A nanobody against a Pseudoalteromonas HPt domain

The surface covered by this nanobody was an almost entirely helical patch on an HPt domain-containing protein from Pseudoalteromonas. It combined leucines and aromatic rings with glutamates and uncharged polar side chains.

The target sequence, possibly one domain of a larger protein: MDISNLDRLQVLNEQVMHELLGDDESEINNFRQQFLQQAKSSLQKIASFYREQQFKQIKDEAHYLKTSAKAIGAERCAYYLQQLEDASLALDKAQCKNHIQSLSNEIKGVFRACSTQK

The starting nanobody: EVQLVESGGGLVQPGRSLTLSCAASGSTSSLERDGWYRQAPGKQRELVAAIILKLTNYADSVKGRFTISRDNAKNSIYLQMNSLRPEDTALYYCARRVYFSSGNTYWGQGTQVTVSS

Co-folded model of the target and the binder:
């Protein structure tokens, strides 16, 4: 894992949405809110799958949410979702727990970034 | 360059369903925003639905009635329109923006949807 790569990753890369949607702030906000709704649901499912040691289901849900994170430029979320996917494939329960905690914190960061966009 | 060709428009009665298709050709990209827009006579073009990967967005007037989807293997975008109303009558366009494409929007030529008794 390369710490310098993580340091370059943004909580929310606004250029992604700008290039895909232009200056349409209403549409940008709608996609961001859809991500936050999906992220809340996915995190709840992942926590349940983790408690039940259902690693394939963790991998599948992490992959699903990672796609949405990339779509809105949530680069740090996408990073930890990739790490969680890899840890799940490796059946590494301890790393899954660590990455779920990091992911939860990064989702909160995206929520805060979207909320300060008044 | 990206080229978009819509199909599936026509005349339908209120309450019926119609499926629009948009065949895309040209470059493949890992990140695209695809959308359906419509323009009725005398009105401005408006967004109907958009999709980026797994995320979707709908105009309030069509939520619950219309569904956008994408088939990556066919490079095609669909709009399923249910419970059609006369106010859905418009020329429907598909559009694509591609990440790292200098912000250009690619447009189709449009397909007419007419909802009338």
């Amino acid at each position: 894992m390369d710490i310098s790569n993580l340091d370059r990753l943004q909580v929310l890369n606004e250029q992604v949405m700008h290039e895909l949607l232009g200056d349409d702030e209403s549409e940008i906000n709608n996609f961001r809110q859809q991500f936050l709704q999906q992220a809340k649901s996915s995190l709840q499912k992942i926590a349940s799958f983790y408690r039940e040691q259902q690693f394939k289901q963790i991998k599948d849900e992490a992959h699903y949410l990672k796609t949405s994170a990339k779509a809105i430029g949530a680069e740090r979320c996408a990073y930890y979702l990739q790490q969680l996917e890899d840890a799940s494939l490796a059946l590494d329960k301890a790393q899954c727990k660590n990455h779920i905690q990091s992911l939860s914190n990064e989702i909160k960061g995206v929520f805060r970034a979207c909320s300060t966009q008044k | 360059e990206v080229q978009l060709v819509e199909s599936g428009g026509g005349l339908v009665q209120p309450g019926r369903s119609l499926t629009l298709s948009c065949a895309a050709s040209g470059s493949t990209s890992s990140l695209e925003r695809d959308g359906w827009y419509r323009q009725a006579p005398g009105k401005q073009r408006e967004l109907v639905a958009a999709i980026i990967l797994k995320l979707t967005n709908y105009a309030d007037s069509v939520k619950g009635r219309f569904t956008i989807s994408r088939d990556n293997a066919k490079n095609s975008i669909y709009l399923q329109m249910n419970s059609l109303r006369p106010e859905d009558t418009a020329l429907y366009y598909c559009a694509r923006r591609v990440y790292f494409s200098s912000g250009n929007t690619y447009w189709g030529q449009g397909t007419q949807v007419t909802v009338s008794s």

All structures and outcomes came from computation, and none from experiment. Residues are numbered sequentially along each chain, without an antibody numbering scheme. Each trial made substitutions in the best nanobody so far, called the parent.

The first trial assessed I52H, in CDR2, and predicted binding was far weaker than the parent's. The isoleucine had rested against target L20, F31 and A71, whereas the variant could not be placed reliably. A polar ring probably suited this hydrophobic patch poorly.

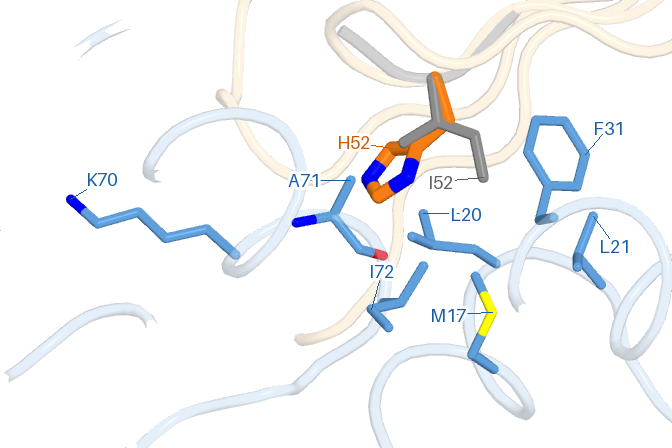
I52H overlaid on the parent's pose near target L20, F31 and A71, with the old side chain gray, the new one orange and target residues blue. Dashes in these pictures mark polar contacts in a single prediction; the text follows the consensus of the predictions, so the two can differ.

When A50Y, I52V and L55N went ahead together in CDR2, the parent remained the better predicted binder. All three original residues had touched target F31, and binder L55 had also reached target Q34, F35 and S68. No dependable binding arrangement emerged, so crowding by tyrosine could not be separated from a loss of hydrophobic surface.

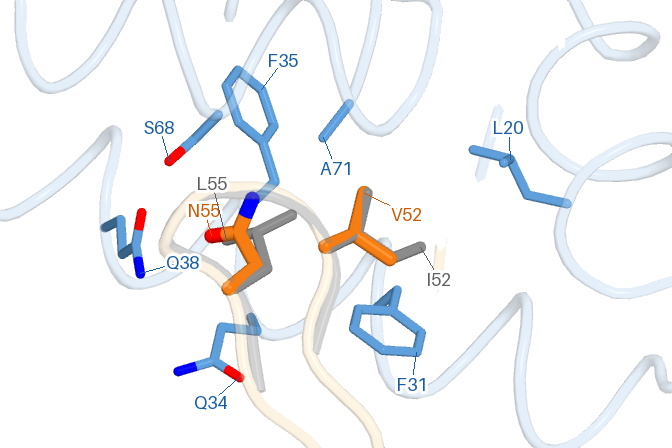
L55N and I52V overlaid on the parent's pose near target F31, Q34 and F35.

Where N57Q was made in CDR2, predicted affinity fell steeply. The asparagine had hydrogen-bonded to target N30 and lain against target F31. Glutamine offered the same amide one carbon farther out, yet its complex was uncertain, suggesting that length mattered here.

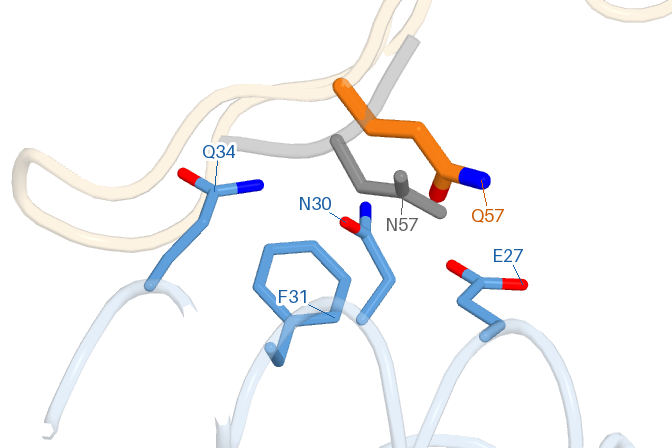
N57Q beside target N30 and F31.

Next came the CDR2 pair K54P and L55G, and modelled binding was far weaker. The lysine had lain along target Y64 and T67, and the leucine against target F31 and F35. The variant had no trustworthy placement. Proline restricts a backbone and glycine loosens it, so the pair may have reshaped the loop as well as removing contacts.

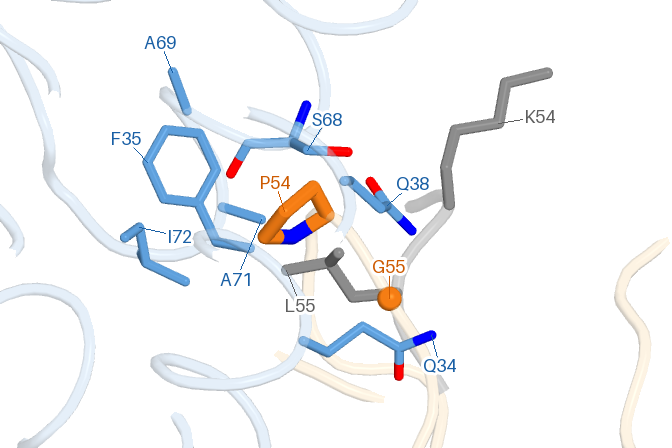
L55G and K54P overlaid on the parent's pose near target Q34, F35 and S68.

With L31F in CDR1 joined by I52V and L55K, the parent was roughly matched as a predicted binder, and it was kept. The variant sat differently, however. Binder position 31 moved from target L20 to L21, N30, F31 and Q34, the valine only grazed target L20 and L21, and the lysine met target L21. The tie therefore said little about these side chains in the original arrangement.

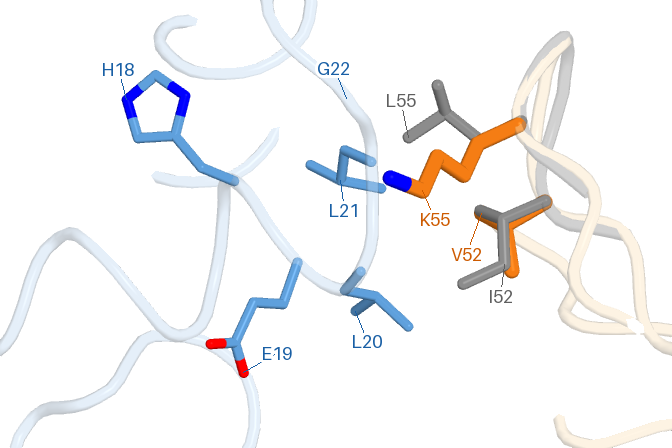
L55K and I52V near target L20 and L21, with the parent overlaid on the new pose.

Where F100D was made in CDR3, predicted affinity climbed, and the variant became the parent. Both side chains only brushed target E19, so the contacts did not explain the gain.

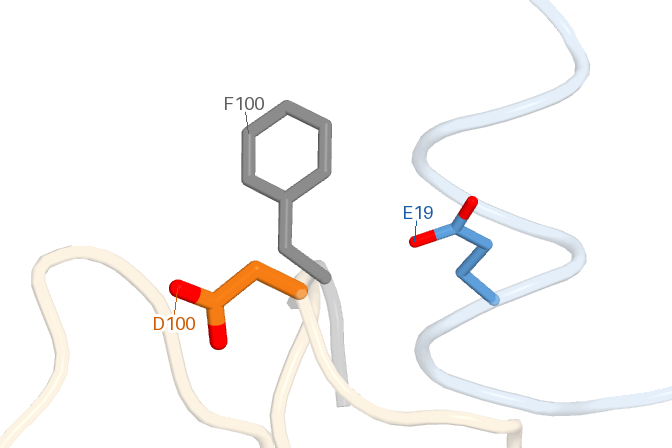
F100D beside target E19.

The following trial assessed L53M with K54A in CDR2, and computed binding was stronger, so both were carried forward. Methionine kept the leucine's contacts with target T67 and A71, and alanine still met target Y64, suggesting that the long, charged lysine was dispensable. Binder L31 gained target A71, while hydrogen bonds from binder T56 to target Q34 and from binder R97 to the target L20 backbone disappeared. Neither substitution could be credited alone.

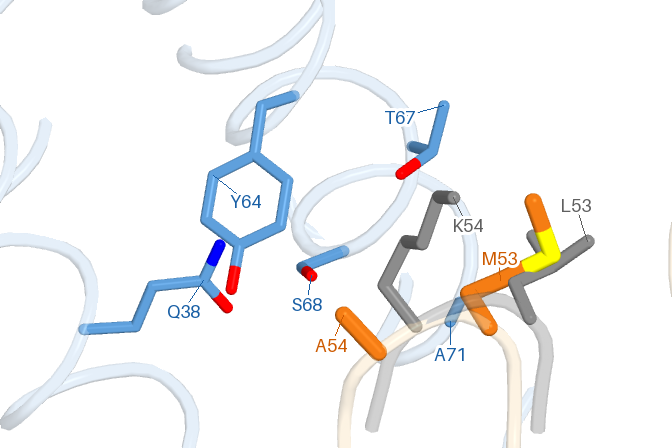
K54A and L53M near target Y64, T67 and A71.

When I52M went ahead with R97M in CDR3, the parent was about equalled in predicted binding and stayed in place. Binder M52 covered target L20, F31 and A71 as isoleucine had, consistent with a hydrophobic preference. Position 97 gave up target L20 and a hydrogen bond to the target E19 backbone, touching target L21 instead. Binder Y99 and D100 gained hydrogen bonds to E19, perhaps offsetting the contacts that binder A50 and N57 lost around target N30 and F31.

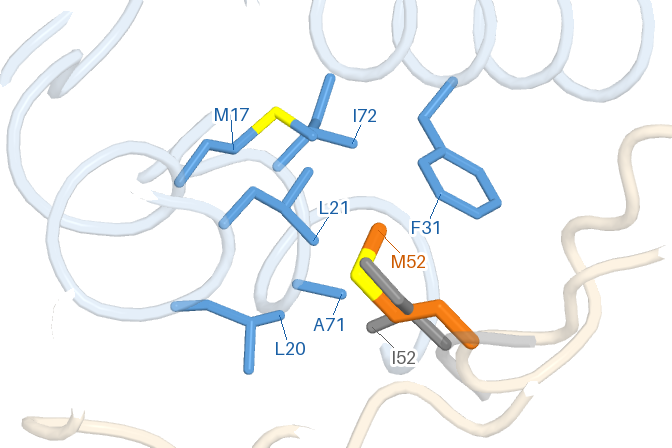
I52M among target L20, F31 and A71.

Where L31I, I52E and L55G were combined, expected affinity dropped sharply, and no reliable complex emerged. The original side chains had together covered target L20, F31, F35 and A71. Burying a carboxylate there and removing a leucine were both plausible costs, though neither was isolated.

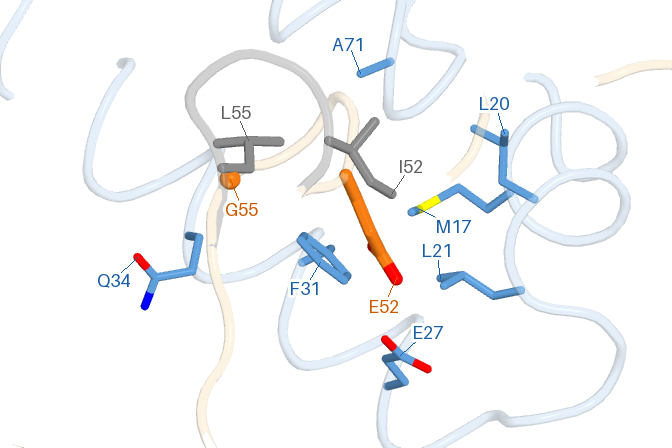
I52E and L55G overlaid on the parent's pose near target L20, F31 and A71.

R97W was then assessed alone, and predicted binding was far weaker. Arginine had leaned on target L20 while hydrogen-bonding to the target E19 backbone, but with tryptophan the nanobody's position was uncertain. Since flexible methionine had been tolerated alongside I52M, rigid bulk seemed a likelier cause than lost charge.

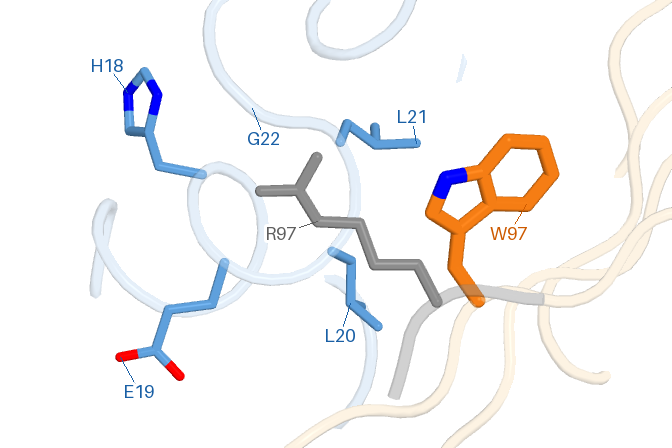
R97W near target E19, L20 and L21.

Once E32K, M53A and V98L went in, one in each CDR, the parent was outperformed in the prediction and replaced. Binder positions 32 and 98 stayed in glancing contact around target L20, and alanine only skimmed target T67 and A71, where methionine had nestled. Binder S101 gained a backbone hydrogen bond to target E19. That may have helped, but it could not be traced to one substitution.

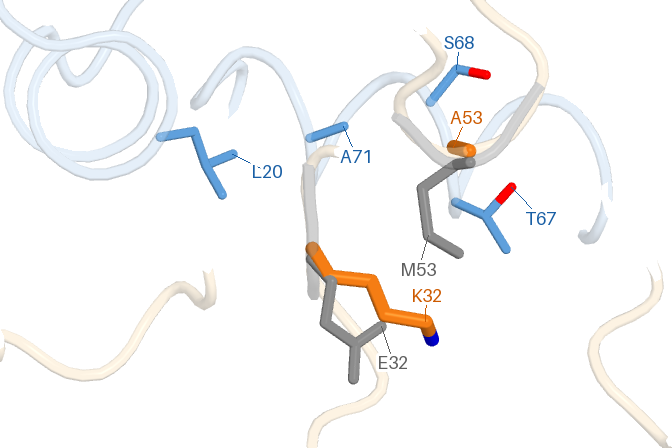
M53A and E32K near target L20, T67 and A71.

Where R33P was made in CDR1, modelled affinity plunged. Arginine had lain across target L20 and L21 and formed a salt bridge with target E27, while proline kept only L20. Binder L31 and R97 also lost that leucine, and R97 lost its hydrogen bond to target E19. Arginine apparently suited this spot by offering hydrocarbon to the leucines and a positive tip to the glutamate.

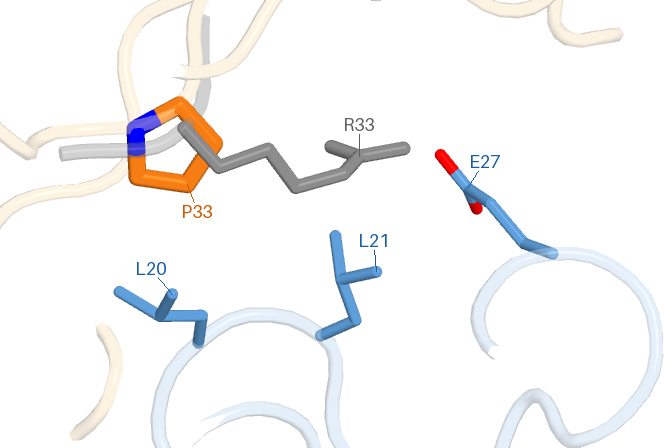
R33P beside target L20, L21 and E27.

Another variant carried R33F, R97H and the CDR3 substitution S101K, and its computed binding was far weaker. Phenylalanine kept target L20 and L21 without the salt bridge, histidine kept target L20 without the bond to E19, and lysine made no lasting contact. The nanobody shifted, gaining contacts through its Y37, L47 and T56 while its I52 left both target leucines. Hydrophobic contact seemingly did not make up for the lost polar links.

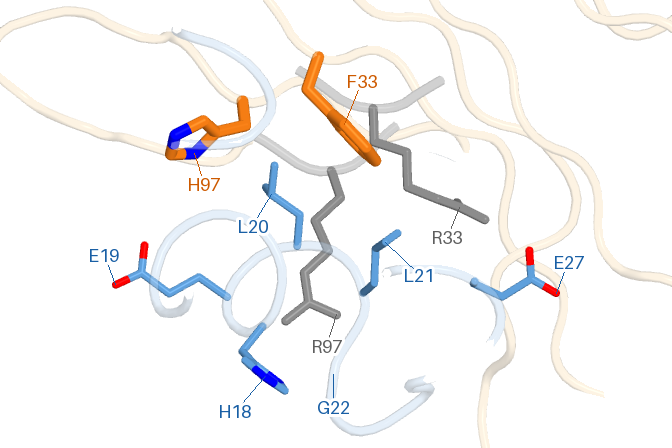
R33F and R97H near target E19, L20 and E27.

When S101L went ahead, the parent was approximately matched as a predicted binder and was retained. Leucine rested against target E19 in place of the backbone hydrogen bond, and binder Y99 lost touch with target L20. That hydrogen bond thus appeared replaceable.

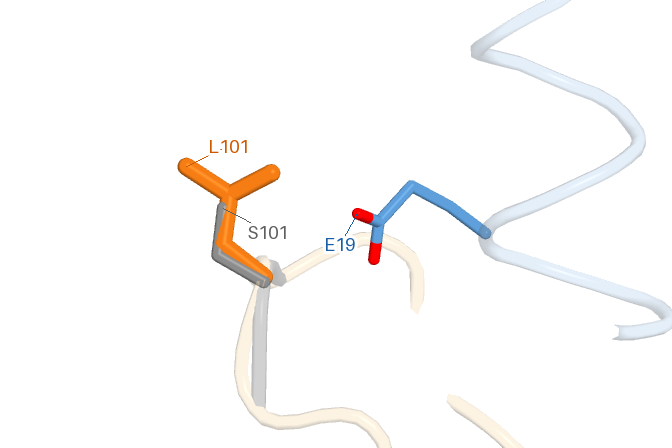
S101L beside target E19.

Where L31Y, I52V and L55Y were made, predicted affinity fell a long way. Binder Y55 kept the leucine's partners and added hydrogen bonds to target Q38 and S68. However, position 31 left target L20 and A71 for K70, the valine lost target L20, and binder A50, A54 and N57 loosened from target F31, Y64 and N30, respectively. The new hydrogen bonds apparently could not repay the poorer fit elsewhere.

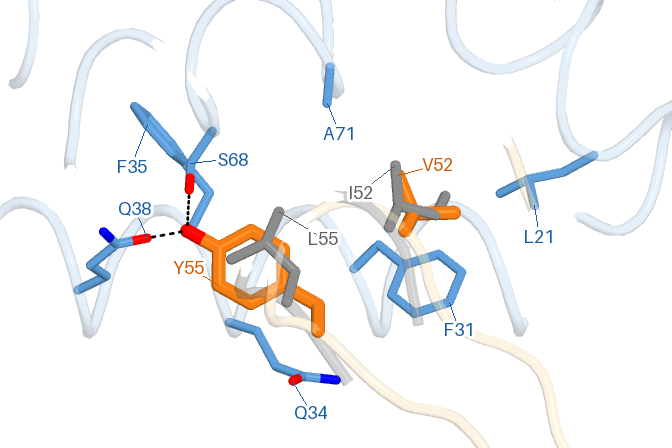
L55Y and I52V near target F31, Q38 and S68.

The combination of L31F, R33T and R97L was also assessed, and expected binding was far weaker, with no credible placement. All three original residues had touched target L20. Threonine could not form the salt bridge to target E27, nor could leucine's side chain hydrogen-bond to the target E19 backbone, though each substitution's share remained unknown.

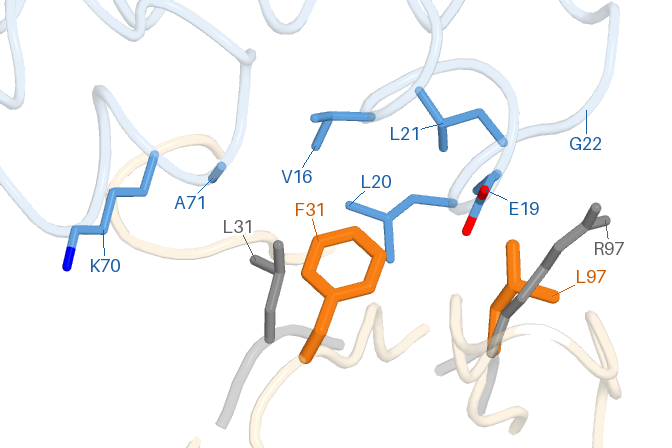
L31F and R97L overlaid on the parent's pose near target E19, L20 and A71.

The best design overall carried E32K, L53A, K54A, V98L and F100D relative to the start. It was predicted to bind far better than the starting nanobody, with a confidently modelled interface.

Its sequence: EVQLVESGGGLVQPGRSLTLSCAASGSTSSLKRDGWYRQAPGKQRELVAAIIAALTNYADSVKGRFTISRDNAKNSIYLQMNSLRPEDTALYYCARRLYDSSGNTYWGQGTQVTVSS

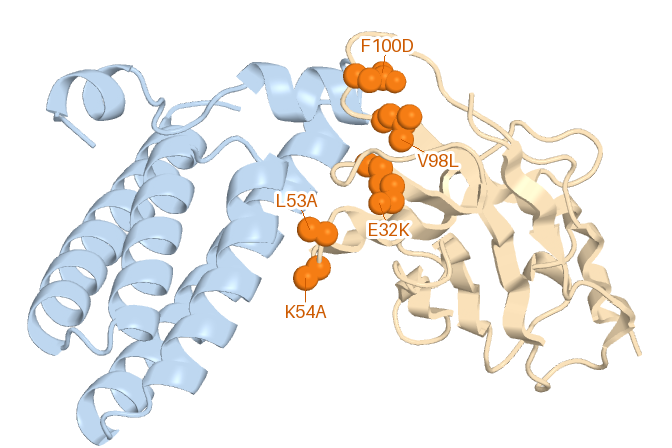
The final complex, with the target pale blue, the binder pale orange and side chains that differ from the start as orange spheres.

Taken together, the predictions favored a hydrophobic core, with binder L31 and I52 around target L20, a small A50 against target F31, and L55 against target F31 and F35. Around it they favored well-fitted polar groups: binder R33 paired with target E27, the short amide of N57 with target N30, and a long, flexible residue at 97, which joined binder Y99 near target E19 and L20. Alanine sufficed at binder positions 53 and 54, and position 101 accepted serine or leucine.

The predictions disfavored histidine at binder position 52, a longer amide at 57, tryptophan at 97 and every variant lacking R33, as well as combinations that put a negative charge at 52 or glycine at 55. The predicted gains came from substitutions at the edges of the interface, with the core side chains left unchanged.